# Filling a greasy, charged groove on heat shock protein 15

## The site and its chemical problem

The target is heat shock protein 15 from Bacteroidota, a bacterial RNA-binding protein. The site poses two problems at once. Val83, Leu78, Trp103, Phe118, Phe119 and Leu122 offer greasy surface that wants to be buried, while Arg59, Asp79, Glu84 and Asp116 carry charges that want partners. A binder has to satisfy both.

Target sequence: MRLDKFLWSVRLFKTRSIATDECKKSRVKVNGLIAKPSKEINNSDIIEIKYHLYTKTIRIIAIPTQRISAKLVNDFILDITPVEEYAKLDMIRENTSTYKPKWKGRPTKKDRRNIDEFFTNLPKN

The binder is a 77-residue bundle of three helices.

Starting binder sequence: SLLDELQALVYRLVGILRGGESEEDFYEAFREFQEALVEALERAEGGELSEEEARRVKRFISYNEELRRRFIAIASQ

In silico complex, binder last:
Amino acid sequence: MRLDKFLWSVRLFKTRSIATDECKKSRVKVNGLIAKPSKEINNSDIIEIKYHLYTKTIRIIAIPTQRISAKLVNDFILDITPVEEYAKLDMIRENTSTYKPKWKGRPTKKDRRNIDEFFTNLPKN
Amino acid sequence: SLLDELQALVYRLVGILRGGESEEDFYEAFREFQEALVEALERAEGGELSEEEARRVKRFISYNEELRRRFIAIASQ
């Protein structure tokens, strides 16, 4: 499967045209090398996508035959982006004339319920 | 075992998100979890895991997304 078709099929870009254009702009690497939109991808390939503010890194689990639904994406890619990349987003996204510290404190009541719900559903074995 | 290690790391990561440790502790633990998860996925791809073990790996892939999403939600408050 072509790189641009794959990126669109797993919902990393909204349209195939956008996926093609981002590859042409040298914003996509496969196994550490800038890749053309026509690059044939394989299982276990590492794809890096440079966005304006951070770089997403994914590993290919499986190659779909068609564009997949959002709930199936985890069957095809594993997101291995270093979580530090999101710290870059926080500094800019907060519309800041001021720098904010790293970890700000405790989660909200809603976040605690969501975490507790997740934890109680973890398998014991 | 590798899958037991992954399970222990998930419990640690959940504990950090409940407010017990620093953001840097989360970065370190999450990196360890992702490294172990990639290794487990490689073993599954190589036919080295039972069906039950492969199902556990699939669940850990899902936890990777869930843990990242929850971290981002907390960090962006």
């Amino acid at each position: 499967m072509r790189l641009d078709k794959f990126l669109w099929s797993v919902r990393l870009f909204k349209t195939r045209s956008i996926a093609t254009d981002e590859c042409k702009k040298s914003r996509v690497k496969v196994n550490g090398l800038i890749a053309k939109p026509s690059k044939e991808i394989n299982n276990s390939d590492i794809i890096e996508i440079k966005y304006h503010l951070y770089t997403k890194t994914i590993r290919i689990i499986a190659i779909p035959t068609q564009r997949i639904s959002a709930k199936l994406v985890n069957d095809f890619i594993l997101d291995i982006t270093p979580v530090e990349e999101y710290a870059k987003l926080d500094m800019i996204r907060e519309n800041t004339s001021t720098y904010k510290p790293k970890w700000k404190g405790r989660p909200t009541k809603k976040d605690r319920r969501n975490i507790d719900e997740f934890f109680t559903n973890l398998p014991k074995n | 075992s590798l899958l037991d290690e992954l399970q222990a790391l998930v419990y640690r990561l959940v504990g950090i998100l409940r407010g017990g440790e620093s953001e840097e502790d989360f970065y370190e633990a999450f990196r360890e979890f992702q490294e172990a998860l990639v290794e487990a996925l490689e073993r599954a791809e190589g036919g080295e895991l039972s069906e039950e073990e492969a199902r556990r790996v699939k669940r850990f892939i899902s936890y990777n997304e869930e843990l990242r999403r929850r971290f981002i939600a907390i960090a962006s408050q």

No laboratory measurement supports any structure or verdict here; all are computed. Each design below alters the current lead, and its substitutions are kept only if it is predicted to do better.

## Helix 3 and the first loop

In helix 3 of the binder, Asn64 lies against the target's Leu78, and its side chain hydrogen-bonds to the backbone of Asp79. Ala75, near the helix end, only grazes Asp90, Glu94 and Lys104. Do p.Asn64Gln and p.Ala75Ile together favour or disfavour binding to the target?

They are predicted to favour it, and this design becomes the current lead. Gln64 keeps the hydrogen bond but gives up Leu78, while Ile75 now rests on the target's Ala87 and Trp103. The larger greasy side chain probably helps, though the pair was not tested apart.

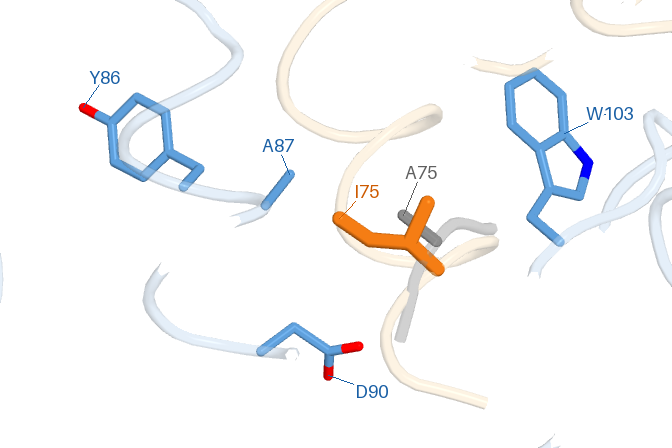
Close-up of p.Ala75Ile, with the old side chain gray, the new one orange and the target's Tyr86, Ala87, Asp90 and Trp103 blue. Throughout, dashed lines are the polar contacts of just the one model drawn; the discussion ignores those that don't recur across predictions.

Binder Glu21, in the first loop, has no steady partner. Glu45, in helix 2, forms a salt bridge with the target's Arg59 and a hydrogen bond with Ser44. If p.Glu21Asp and p.Glu45Asp went into the binder, would the complex be more or less stable?

Far less stable, by prediction, so the lead is unchanged. The model finds no trustworthy placement for this binder, leaving no new contacts to read. Aspartate keeps the negative charge but is shorter, so it may not serve Arg59 as well. The pairing leaves that unproven.

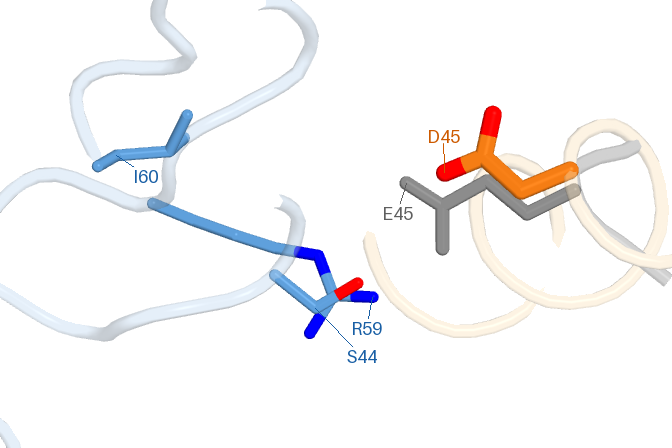
Close-up of p.Glu45Asp, the variant laid onto the earlier design's pose, with the target's Ser44, Arg59 and Ile60.

Glu23, in the binder's loop, lies against the target's Trp103, and Tyr27, in helix 2, covers Val83, Glu84 and Ala87. True or false: p.Glu23Ala with p.Tyr27Phe would boost the binder's affinity for the target?

False; predicted affinity stays about level, and the lead stands. Ala23 hardly reaches Trp103, but Phe27 holds all three of its neighbours. The aromatic ring, rather than the hydroxyl, seems to do the work at position 27.

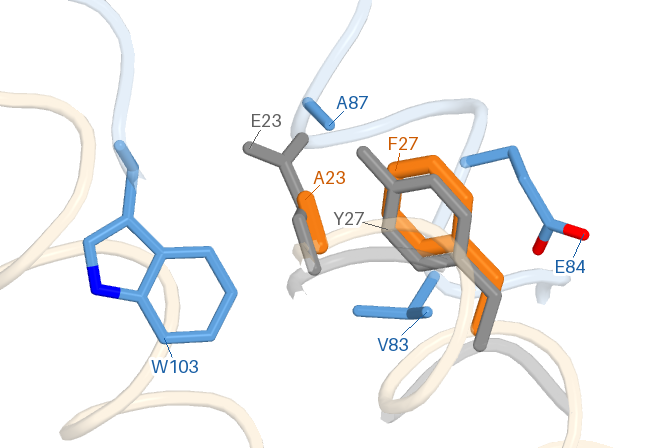
Close-up of p.Tyr27Phe and p.Glu23Ala, with the target's Val83, Glu84, Ala87 and Trp103.

Gly20, in the loop, touches nothing steadily. Gln34, in helix 2, sits on the target's Ile80, and its side chain hydrogen-bonds to the backbone of Thr81. Would a variant with p.Gly20Arg and p.Gln34Thr hurt the binder's grip on the target?

No, the grip is predicted to improve, and both substitutions join the lead. Arg20 reaches the target's Pro107. Thr34 stays on Ile80 without the hydrogen bond. Elsewhere, binder Val38 meets Arg59, and Glu65, previously close to the like charge of Asp79, hydrogen-bonds to Asn74 instead. A long side chain where glycine had none may add useful contact, but the two substitutions share the credit.

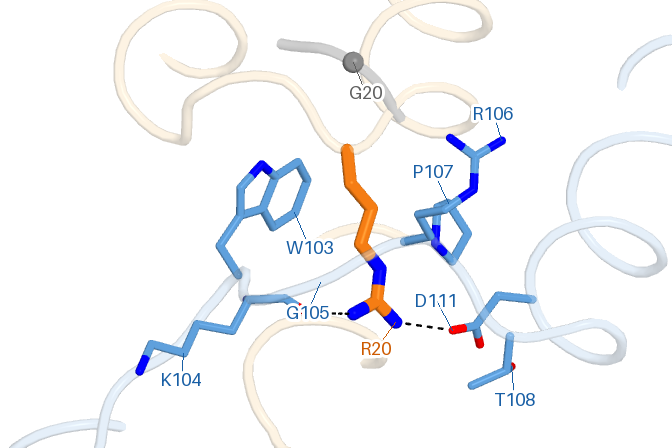
Close-up of p.Gly20Arg, the old binder laid onto the new pose, with the target's Trp103, Lys104, Gly105, Arg106, Pro107, Thr108 and Asp111.

## The middle of helix 2 and its neighbours

Phe30, in helix 2, rests on the target's Val83, and Tyr63, in helix 3, covers Phe118 and Leu122. Does the variant with p.Phe30Tyr and p.Tyr63Gln show enhanced affinity over the current lead?

No, it is predicted to be greatly diminished, and the lead stays put. The modelled binder loses any reliable position. Gln63 swaps an aromatic ring for a polar chain beside greasy residues, which is a likely cost, although Tyr30 changes at the same time.

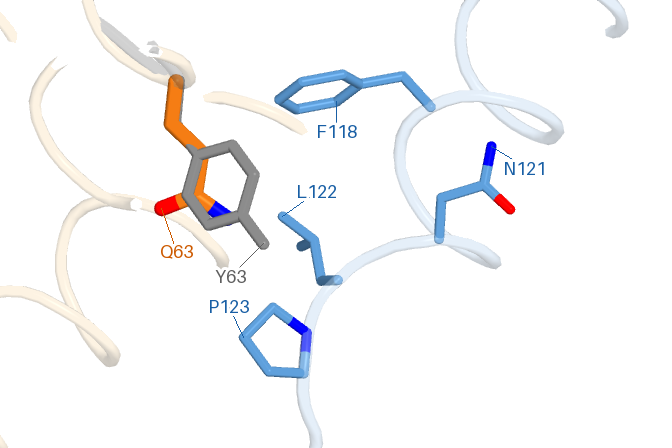
Close-up of p.Tyr63Gln, the variant laid onto the earlier design's pose, with the target's Phe118, Asn121, Leu122 and Pro123.

Arg18, at the end of helix 1, contacts the target's Ile115 and forms a salt bridge with Asp116. In helix 2, Phe30 lies on Val83 and Leu37 on Leu78. Would ordering p.Arg18Ala, p.Phe30Trp and p.Leu37Phe give a better binder than the current lead?

No, a much worse binder is expected, and none of the three is kept. Again no dependable complex emerges. Ala18 leaves Asp116 without its positive partner, a plausible loss, but the two enlarged side chains in helix 2 could matter as much.

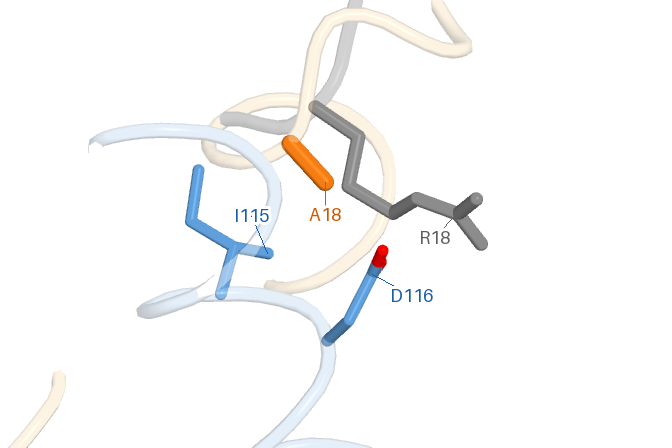
Close-up of p.Arg18Ala, the variant laid onto the earlier design's pose, with the target's Ile115 and Asp116.

Three binder residues change next: Phe26, which rests on the target's Val83; Glu45, with its salt bridge to Arg59; and Arg70, in helix 3, which lies along Asn114. Do p.Phe26Trp, p.Glu45Arg and p.Arg70Gln favour or disfavour binding?

They are predicted to disfavour it strongly, and the lead is retained. Trp26 still meets Val83, Arg45 moves onto the target's Asn43, and Gln70 turns to Ile115. Binder Tyr63 and Glu66 even gain contact with Phe119. The likeliest penalty is Arg45, which puts a positive charge near Arg59 in place of a negative one, but the other two are not cleared.

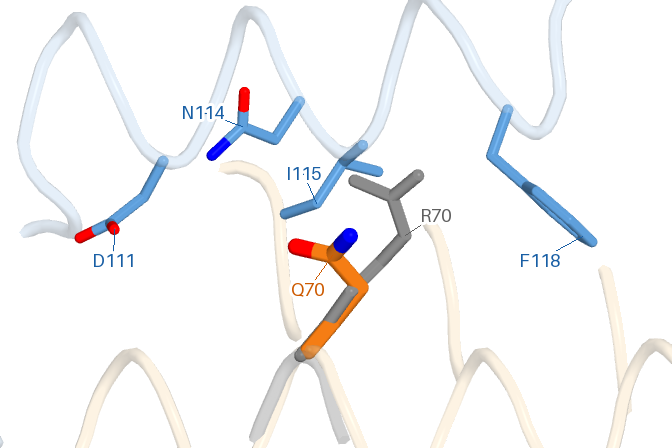
Close-up of p.Arg70Gln, with the target's Asp111, Asn114, Ile115 and Phe118.

Loop residue Glu21 now just brushes the target's Trp103, and Thr34 sits on Ile80. If p.Glu21Arg and p.Thr34Val went into the binder, would the complex be more or less stable?

Far less stable, according to the prediction, so the lead holds. The model cannot place the binder with any assurance. The earlier contacts do not explain this: valine is close to threonine in size and should suit Ile80, and Glu21 had little to lose.

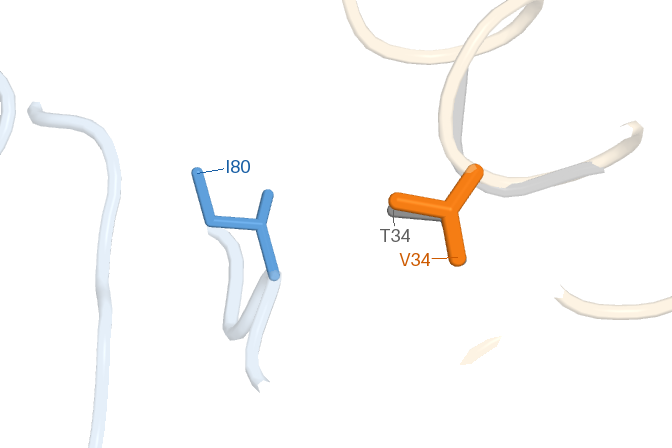
Close-up of p.Thr34Val, the variant laid onto the earlier design's pose, with the target's Ile80.

Val14, in helix 1, leans on the target's Phe119, while Glu45 keeps its salt bridge with Arg59. True or false: p.Val14Thr with p.Glu45Asp would boost the binder's affinity?

False; predicted affinity drops sharply, and the lead remains. The whole binder shifts. Thr14 stays by Phe119, but Asp45 leaves Arg59 for the target's Tyr51 and His52, hydrogen-bonding to the latter. Phe26 and Tyr27 both lose Val83. The shorter acid may hold Arg59 less well, though Thr14 could contribute.

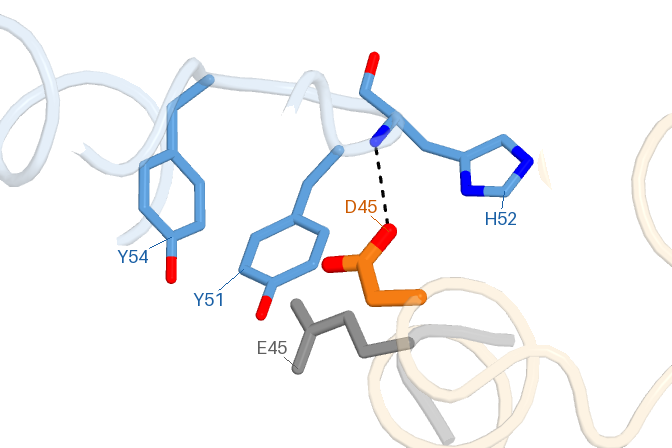
Close-up of p.Glu45Asp, the old binder laid onto the new pose, with the target's Tyr51, His52 and Tyr54.

## Leucines, arginines and the ends of the helices

Leu17, in helix 1, covers the target's Ile115, and Leu37, in helix 2, covers Leu78. Would the variant with p.Leu17His and p.Leu37Val hurt the binder's grip?

Yes, it is predicted to weaken binding severely, and the lead is untouched. No firm pose remains. Histidine is more polar than leucine and valine is smaller, so both greasy contacts probably suffer; which matters more is open.

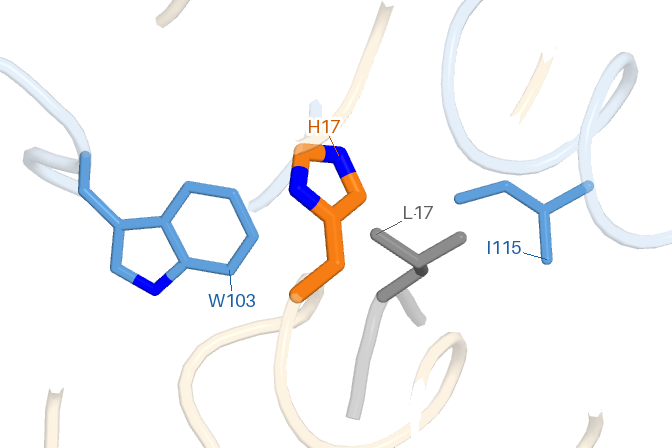
Close-up of p.Leu17His, the variant laid onto the earlier design's pose, with the target's Trp103 and Ile115.

In helix 3, Leu67 has no steady partner, whereas its neighbour Arg68 spans the target's Asp79, Val83 and Tyr86 and forms a salt bridge with Asp79. Does the variant with p.Leu67Val and p.Arg68Asn show enhanced affinity over the current lead?

No, its predicted affinity is far lower, and the lead carries on. The binder's position becomes uncertain. Asn68 has no charge to offer Asp79, the more obvious loss, but Val67 is not ruled out.

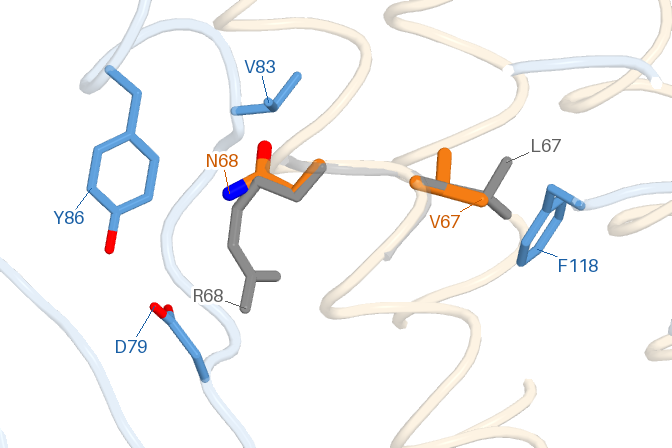
Close-up of p.Arg68Asn and p.Leu67Val, the variant laid onto the earlier design's pose, with the target's Asp79, Val83, Tyr86 and Phe118.

Glu23 again lies against the target's Trp103, and Glu45 is paired with Arg59. Would ordering p.Glu23Asp and p.Glu45Phe give a better binder than the current lead?

No, a far worse one is predicted, and neither substitution is adopted. The computed complex falls apart into doubt. Phe45 cannot answer Arg59's charge. Position 23 looks the lesser suspect, since alanine there came through level, but aspartate was never tried alone.

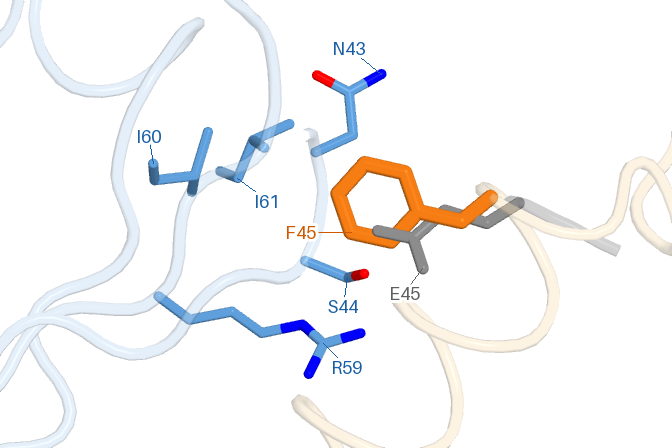
Close-up of p.Glu45Phe, the variant laid onto the earlier design's pose, with the target's Asn43, Ser44, Arg59, Ile60 and Ile61.

Helix 3 takes three changes: Arg56, which grazes the target's Asn125; Ile61, set against Asn74 and Leu78; and Phe71, set against Val83 and Trp103. Do p.Arg56Leu, p.Ile61Thr and p.Phe71Ile favour or disfavour binding?

They are predicted to disfavour it heavily, and the lead is kept. No usable placement survives. Thr61 is more polar and Ile71 lacks the aromatic ring, so greasy contact is probably lost, but the three cannot be separated.

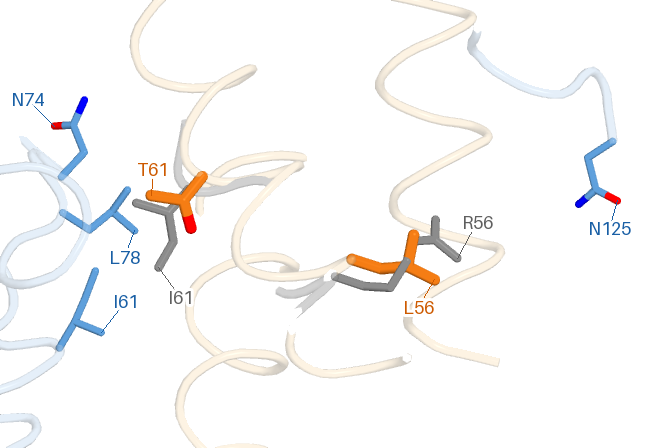
Close-up of p.Ile61Thr and p.Arg56Leu, with the target's Ile61, Asn74, Leu78 and Asn125.

## The helix 2 and helix 3 faces, and the loop again

In helix 2, Ala29 has no steady contact and Phe30 rests on the target's Val83; in helix 3, Ile72 lies on Tyr86. If p.Ala29Val, p.Phe30Tyr and p.Ile72Leu went in together, would the complex be more or less stable?

More stable, by prediction, and all three enter the lead. Val29 still touches nothing, Tyr30 stays on Val83, and Leu72 adds Ala87 to Tyr86. Binder Ile16 also gains Trp103, while Glu23 loses it. The extra greasy contact may help, without settling which substitution matters. Tyr30 is evidently tolerable here, which shifts suspicion for its earlier failure towards Gln63.

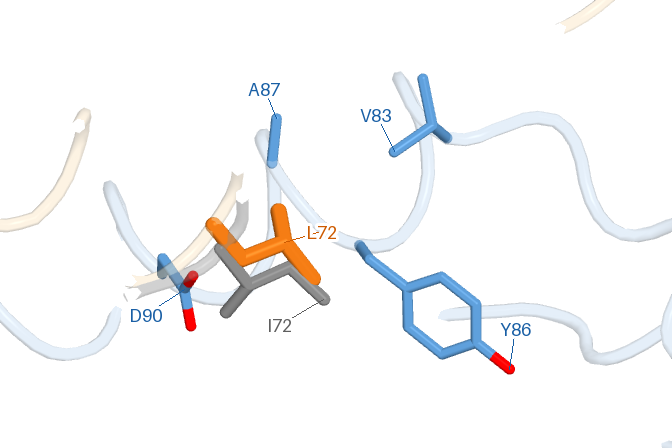
Close-up of p.Ile72Leu, with the target's Val83, Tyr86, Ala87 and Asp90.

Glu21 has no steady contact, and Glu65, in helix 3, hydrogen-bonds to the target's Asn74. True or false: p.Glu21Thr with p.Glu65Asp would boost affinity?

False; predicted affinity stays about level, so the lead does not change. Thr21 still has no partner, and Asp65 keeps the hydrogen bond while also lying against Asn74. An acid of either length appears to serve at position 65.

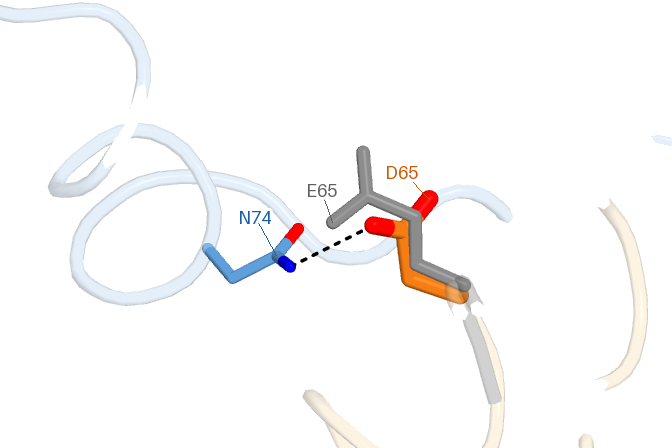
Close-up of p.Glu65Asp, with the target's Asn74.

Leu17 now covers both Trp103 and Ile115 of the target, Arg18 pairs with Asp116, and Arg68 pairs with Asp79. Would the variant with p.Leu17Tyr, p.Arg18Leu and p.Arg68His hurt the binder's grip?

Yes, it is predicted to weaken binding greatly, and the lead survives. The model offers no credible pose. Leu18 has no charge for Asp116, and histidine is a less dependable positive partner for Asp79. Tyr17 may add to the harm.

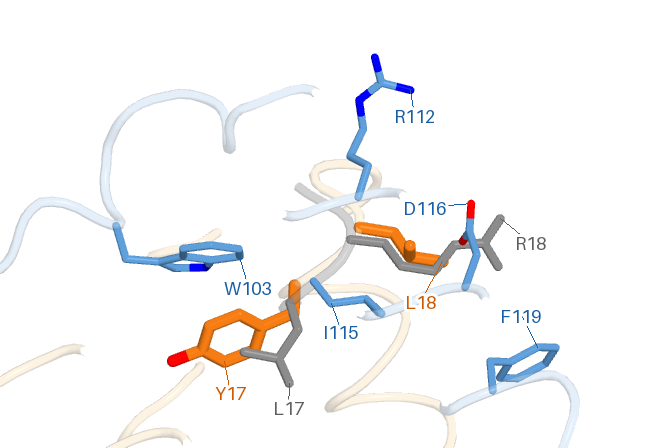
Close-up of p.Leu17Tyr and p.Arg18Leu, the variant laid onto the earlier design's pose, with the target's Trp103, Arg112, Ile115, Asp116 and Phe119.

Glu21 remains without a partner, and Phe26 only skims the target's Val83. Does the variant with p.Glu21Met and p.Phe26Met show enhanced affinity over the current lead?

No, predicted affinity is far lower, and the lead stands. Neither methionine finds a steady contact, and the binder shifts. New salt bridges link binder Arg31 to Glu84 and Glu42 to Arg59, but Val10, Tyr11 and Ile16 lose Leu122, Phe119 and Trp103. The lost greasy contacts probably outweigh the new charge pairs.

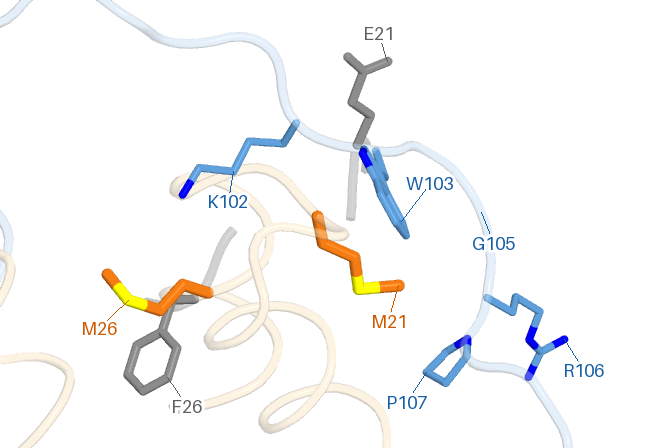
Close-up of p.Glu21Met and p.Phe26Met, the old binder laid onto the new pose, with the target's Lys102, Trp103, Gly105, Arg106 and Pro107.

## The best design

The best design is the lead that gained Val29, Tyr30 and Leu72, on top of Arg20, Thr34, Gln64 and Ile75. It is predicted to bind far better than the starting binder.

Final binder sequence: SLLDELQALVYRLVGILRGRESEEDFYEVYREFTEALVEALERAEGGELSEEEARRVKRFISYQEELRRRFLAIISQ

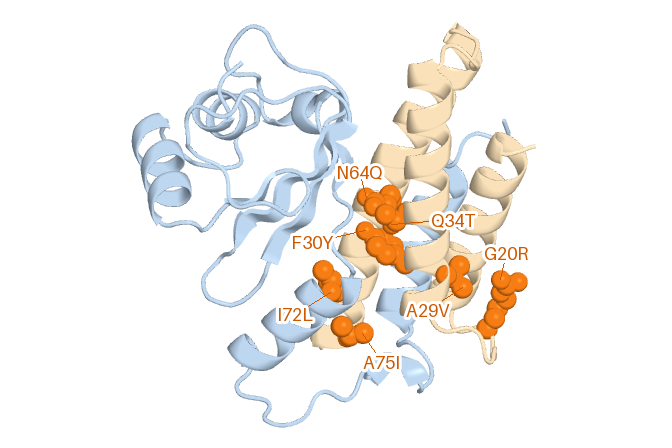
The whole final complex, target pale blue and binder pale orange, with the side chains that differ from the start as orange spheres.

## What this target wants from a binder

The predictions favor matching each charge on the target. Position 45 wants glutamate for Arg59: aspartate, arginine and phenylalanine all appear only in designs that fall far behind. Arginine suits positions 18 and 68, facing Asp116 and Asp79, and every design replacing either one does badly. These substitutions always came with others, so the case is consistent rather than proven.

Between the charges, they favor greasy and aromatic side chains. Leucine looks best kept at 17 and 37, isoleucine at 61, and aromatic rings at 63 and 71. Position 27 needs its ring but apparently not its hydroxyl, and position 30 accepts tyrosine. Ile75 and Leu72 both cover Ala87 in designs that improve, though neither was tested alone.

The loop is more forgiving in places: Thr21 and Ala23 each came through level. Avoid polar or shortened replacements on the greasy face, and avoid removing or reversing a paired charge.